Antibody variants against a Bacteroidota fructose-6-phosphate aldolase

A lysine on a helix of the target, fructose-6-phosphate aldolase from Bacteroidota, touched all three heavy-chain binding loops of the starting antibody Fv.

Target sequence: MYILKIKGNGKIPDHFQIRDEGFTLIAYFKSGNHATALKKCNLTDYETEFVHLISKIPYNEIIPLNFKK

Starting design: VH: QVQLQQSGPRLVRPSQTLSLTCAISGDSISKDGIEWSWIRQSPSRGLEWLGRTYLLLKWYNDYAVSVKSRITVNPDTSRNQFTLQLNSVTPEDTALYYCARESESILAFDIWGQGTLVTVSS VL: QSALTQPASVSGSPGQSITISCTGTSSQAEYINYVSWYQQHPDKAPKVLLYEVSKRPSGVSSRFSGSKSGNTASLTISGLQAEDQADYHCSSPGPDNQYVFGGGTKLTVL

All structures and binding effects below were predicted computationally, and none was measured. Residues are numbered sequentially along each chain, without an antibody numbering scheme.

Round 1. Heavy-chain Ile34 to Tyr was paired with light-chain Glu30 to Met. The isoleucine had grazed target Lys56, while the glutamate lay against target Pro13 and Ser31, near the like-charged Asp14. In the prediction, the pair seemed not to matter for binding, and the start remained the incumbent. The tyrosine found no steady partner and the methionine met target Gly32. Lost hydrogen bonds to target Asp14 and His34 may have offset any relief of repulsion.

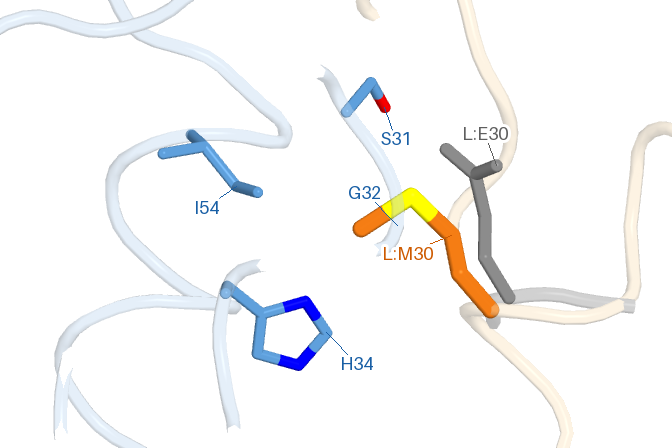
Light-chain Glu30 to Met, old side chain gray and new orange, with target Ser31, Gly32, His34 and Ile54 in blue. Only one of the repeated predictions is pictured each time, with dashes for its possible hydrogen bonds; the text follows the consensus of the predictions, so the two can differ.

Round 2. Heavy-chain Arg52 to Asn replaced a CDR-H2 residue that hydrogen-bonded to the backbone of target Ser55. With this mutation, the modelled binder held the target far less firmly, and the incumbent stayed. No reliable pose emerged; asparagine was perhaps too short to reach.

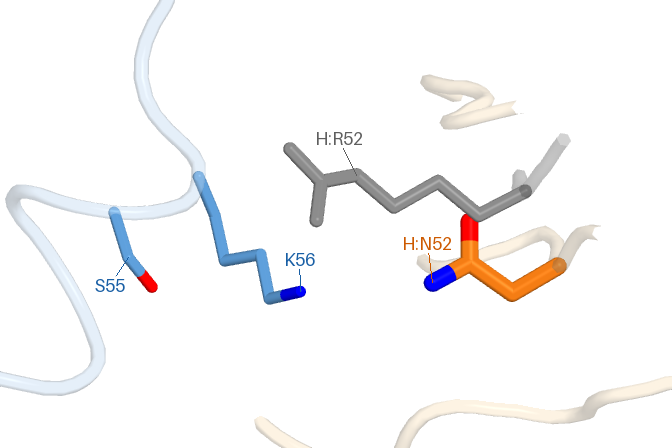
Heavy-chain Arg52 to Asn beside target Ser55 and Lys56.

Round 3. Heavy-chain Arg52 to Gln put a longer amide opposite the same backbone. It was a large predicted loss for binding and was dropped. The pose was again uncertain, suggesting that neither amide could supply arginine's reach or charge.

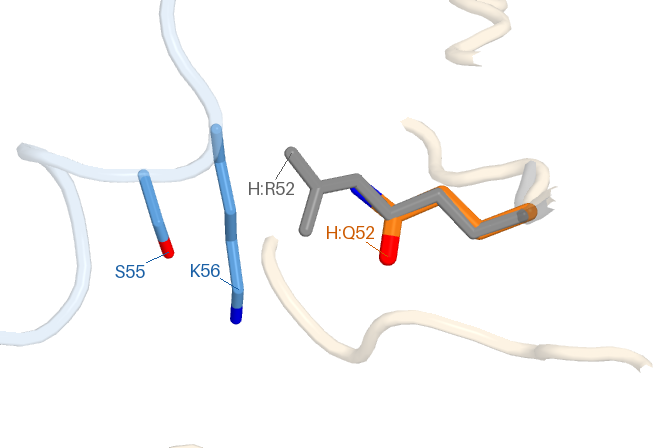
Heavy-chain Arg52 to Gln, laid onto the earlier pose, with target Ser55 and Lys56.

Round 4. Heavy-chain Gly33 to Gln accompanied heavy-chain Arg52 to Gln. The glycine's backbone had bonded to target Lys56, and the arginine to target Ser55. Applied to this binder, the pair was predicted to be highly detrimental and was discarded. The complex could not be placed reliably, and losing arginine may have been reason enough.

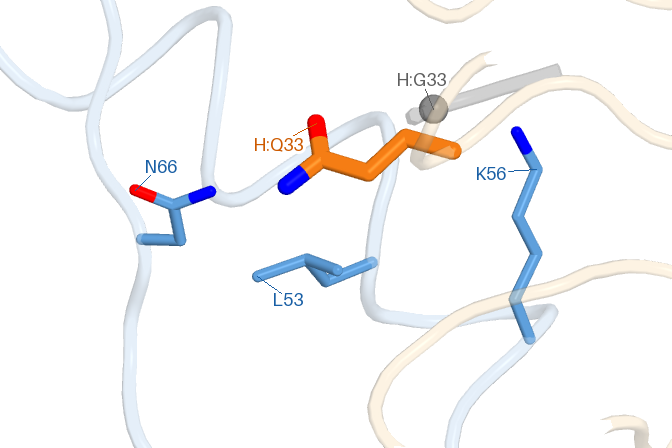
Heavy-chain Gly33 to Gln, laid onto the earlier pose, with target Leu53, Lys56 and Asn66.

Round 5. Heavy-chain Gly33 to Asp and Tyr54 to Gln changed two hydrogen-bond partners of target Lys56. For this variant, computed affinity held steady, so the incumbent stood. The aspartate's backbone bonded to target His52. Glutamine lost the ring's packing but kept its bond to the target Lys56 backbone, possibly explaining the tolerance.

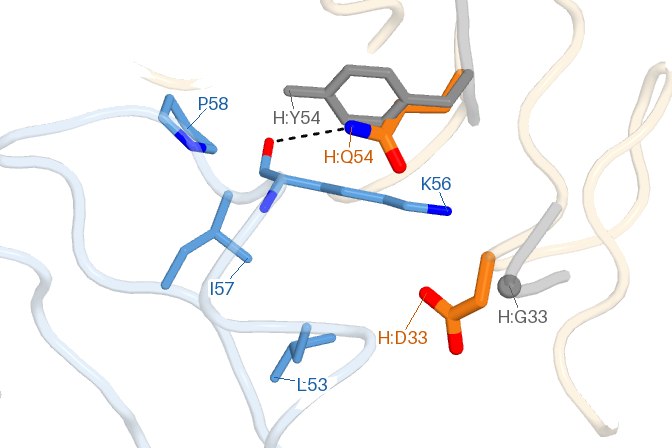
Heavy-chain Tyr54 to Gln and Gly33 to Asp, with target Leu53, Lys56, Ile57 and Pro58.

Round 6. Heavy-chain Ser105 to Lys altered a CDR-H3 position with no stable target contact. The model suggested that it enhanced recognition, and it was carried forward. The lysine only brushed target Thr48 and His52, while light-chain Asn33 and Tyr34 gained bonds to the backbone of target Gly32. Its own contacts did not explain the gain.

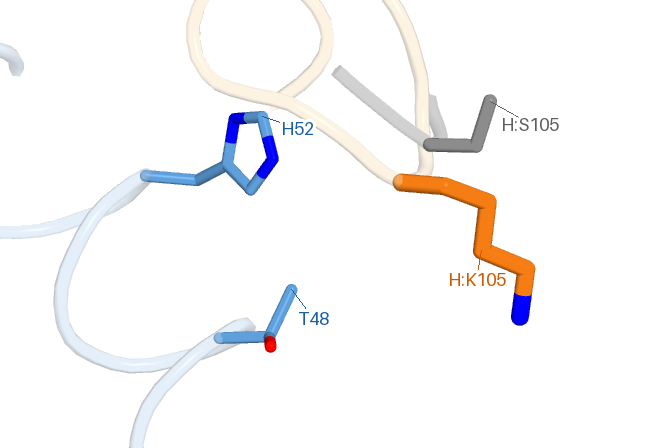
Heavy-chain Ser105 to Lys near target Thr48 and His52.

Round 7. Light-chain Pro95 to Arg and Asn97 to Tyr changed CDR-L3. The proline had skimmed target Asp14 and Tyr59; the asparagine had bonded to target Lys5 and the Ile57 backbone. The pair seemed to hurt predicted binding badly and was rejected. No trustworthy pose resulted. Lost bonds or an altered loop shape could have been responsible.

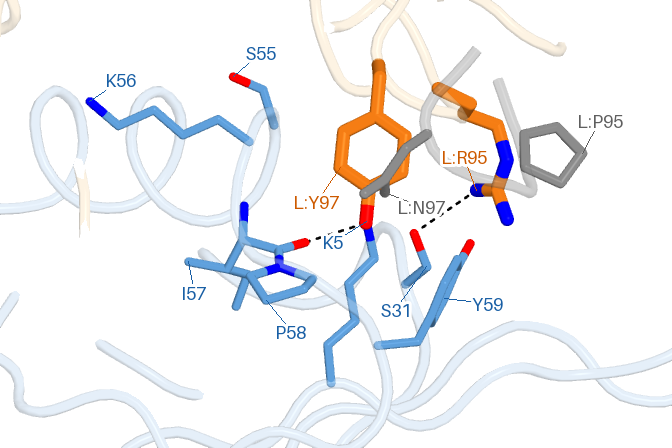
Light-chain Asn97 to Tyr and Pro95 to Arg, with target Lys5, Ile57, Tyr59 and neighbours.

Round 8. Heavy-chain Glu102 to Asn came with heavy-chain Leu107 to Pro. The glutamate had engaged target His52 and salt-bridged Lys56; the leucine had rested on target Val51. With both mutations, the modelled binder held the target more firmly and became the incumbent. Asparagine kept a bond to target His52, proline lay against target Thr48 and His52, and heavy-chain Glu35 took over the salt bridge. The loop may have fitted the helix better, though neither mutation was tested alone.

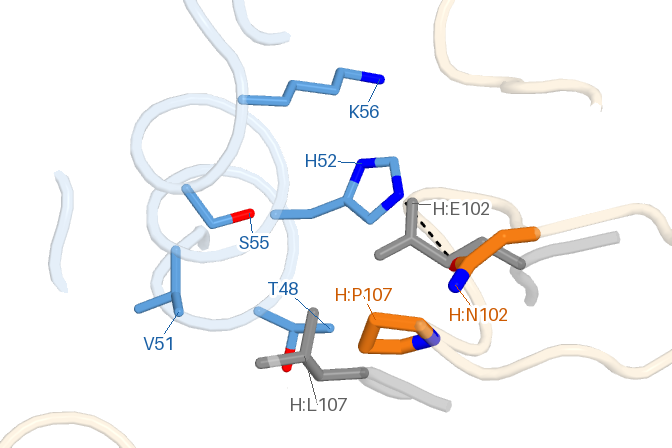
Heavy-chain Leu107 to Pro and Glu102 to Asn, with target Thr48, Val51, His52 and Lys56.

Round 9. Heavy-chain Tyr54 to Arg joined light-chain Tyr31 to Thr. The first tyrosine had packed against target Lys56 and bonded to its backbone; the second lightly touched target Asp14 and Ser31. The combination was a large computed loss for binding and was set aside. Without a dependable pose, repulsion between arginine and target Lys56 remained a guess.

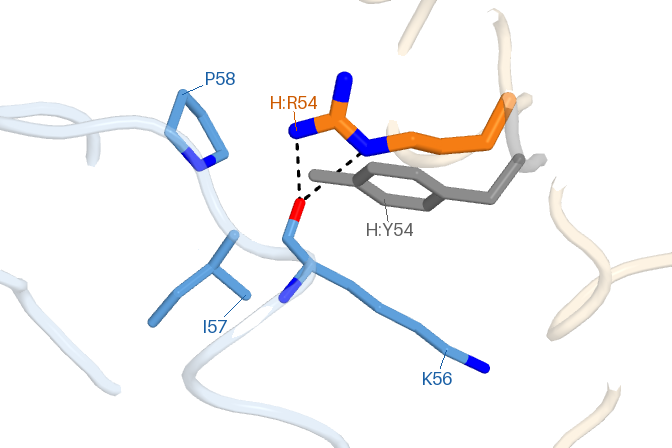
Heavy-chain Tyr54 to Arg beside target Lys56, Ile57 and Pro58.

Round 10. Heavy-chain Glu35 to Asp shortened the CDR-H1 acid paired with target Lys56. Applied to the incumbent, it was predicted to benefit binding and was kept. Aspartate retained the salt bridge and added a hydrogen bond to target His52. The shorter side chain apparently placed its carboxylate where it could serve both.

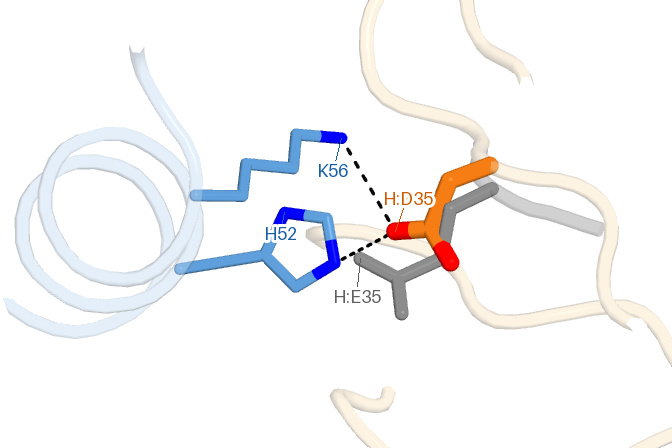
Heavy-chain Glu35 to Asp with target His52 and Lys56.

Round 11. Heavy-chain Tyr54 to Asp and Glu104 to Arg replaced the ring on target Lys56 and an acid lying against target Glu49 and His52. Predicted affinity declined sharply, and the incumbent stayed. This happened despite new salt bridges from aspartate to target Lys56 and from arginine to target Glu49. Losing the tyrosine's bond to the target backbone may have outweighed them, but the two mutations were not separated.

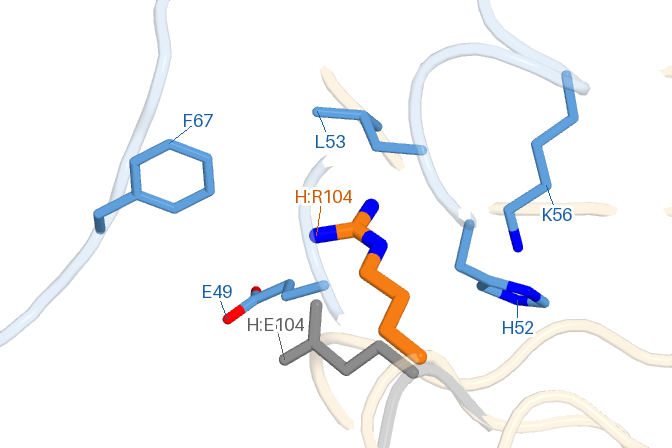
Heavy-chain Glu104 to Arg among target Glu49, His52, Leu53, Lys56 and Phe67.

Round 12. Light-chain Tyr34 to Trp enlarged a CDR-L1 ring resting on target Val51. It seemed to make no difference to modelled binding and was not retained. Tryptophan also reached target His34 and Glu47, but these polar neighbours perhaps offered a larger ring little reward.

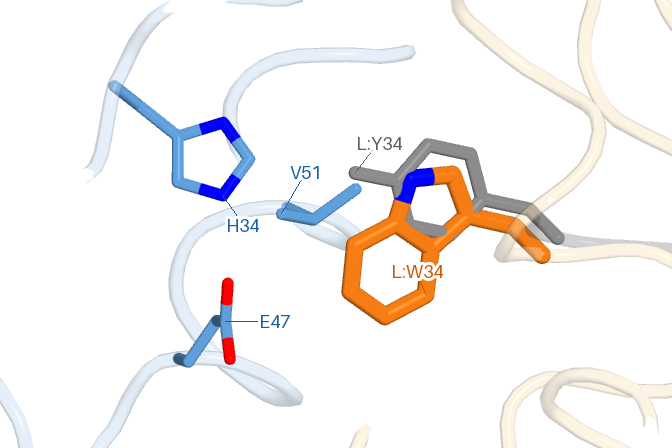
Light-chain Tyr34 to Trp with target His34, Glu47 and Val51.

Round 13. Heavy-chain Asp35 to Tyr replaced the acid linking target His52 and Lys56. With tyrosine, the binder was predicted to hold the target far less firmly, so aspartate stayed. Tyrosine lay against target Lys56 and bonded to its backbone, but the salt bridge vanished, as did bonds from heavy-chain positions 35 and 102 to target His52. The spot probably needed a compact acid.

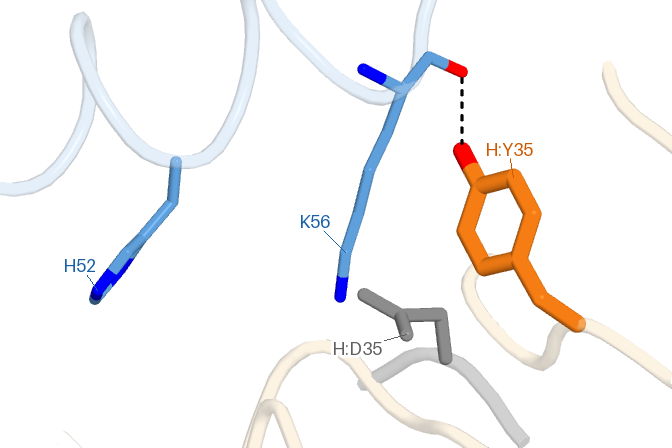
Heavy-chain Asp35 to Tyr with target His52 and Lys56.

Round 14. Heavy-chain Tyr54 to His exchanged the ring contacting target Lys56. The model suggested that recognition was essentially unaffected, and the incumbent stood. Histidine preserved both the packing and the backbone hydrogen bond, which likely made it an adequate substitute.

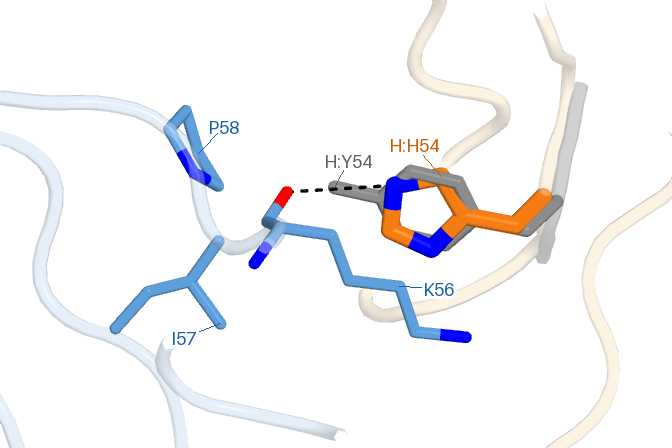
Heavy-chain Tyr54 to His beside target Lys56, Ile57 and Pro58.

Round 15. Heavy-chain Asn102 to Ser and Ser103 to Asp changed residues that respectively bonded to and grazed target His52. For this variant, predicted affinity improved, and both were kept. Serine scarcely reached the histidine and aspartate had no lasting contact, but heavy-chain Lys105 now lay against target Glu49 and bonded to the backbone of target Lys68. The benefit was plausibly indirect, through repositioning of CDR-H3.

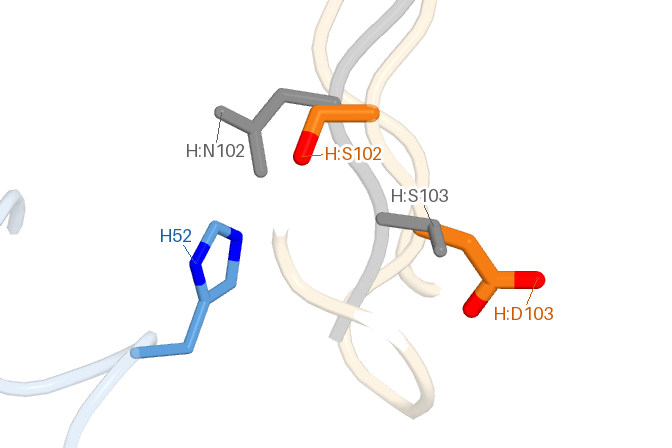
Heavy-chain Asn102 to Ser and Ser103 to Asp near target His52.

The round 15 variant was the best overall, with predicted binding far better than the start's. It carried heavy-chain Glu35 to Asp, Glu102 to Ser, Ser103 to Asp, Ser105 to Lys and Leu107 to Pro.

Final design: VH: QVQLQQSGPRLVRPSQTLSLTCAISGDSISKDGIDWSWIRQSPSRGLEWLGRTYLLLKWYNDYAVSVKSRITVNPDTSRNQFTLQLNSVTPEDTALYYCARSDEKIPAFDIWGQGTLVTVSS VL: QSALTQPASVSGSPGQSITISCTGTSSQAEYINYVSWYQQHPDKAPKVLLYEVSKRPSGVSSRFSGSKSGNTASLTISGLQAEDQADYHCSSPGPDNQYVFGGGTKLTVL

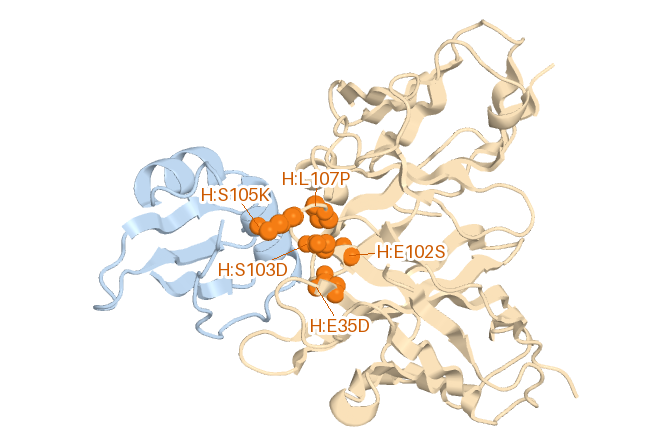
The final complex, target pale blue and binder pale orange, with side chains that differ from the start as orange spheres.

The predictions favored an interface centred on target Lys56 and His52. That meant a short acid at heavy-chain 35 to engage both, arginine at heavy-chain 52, and a side chain at heavy-chain 54, such as tyrosine or histidine, able to bond to the lysine's backbone. Along target Thr48, Glu49 and His52, they favored a CDR-H3 with heavy-chain Lys105, alongside Ser102, Asp103 and Pro107, although those three were only tested in paired mutations. Light-chain Asp96 and Asn97 supplied polar partners for target Lys7 and Lys5.

The predictions argued against amides at heavy-chain 52 and a bulky ring at heavy-chain 35. With less certainty, because other mutations came along, they also disfavored charge at heavy-chain 54 and replacement of light-chain Asn97. Extra packing or new salt bridges did not reliably improve computed binding, particularly when existing hydrogen bonds were lost.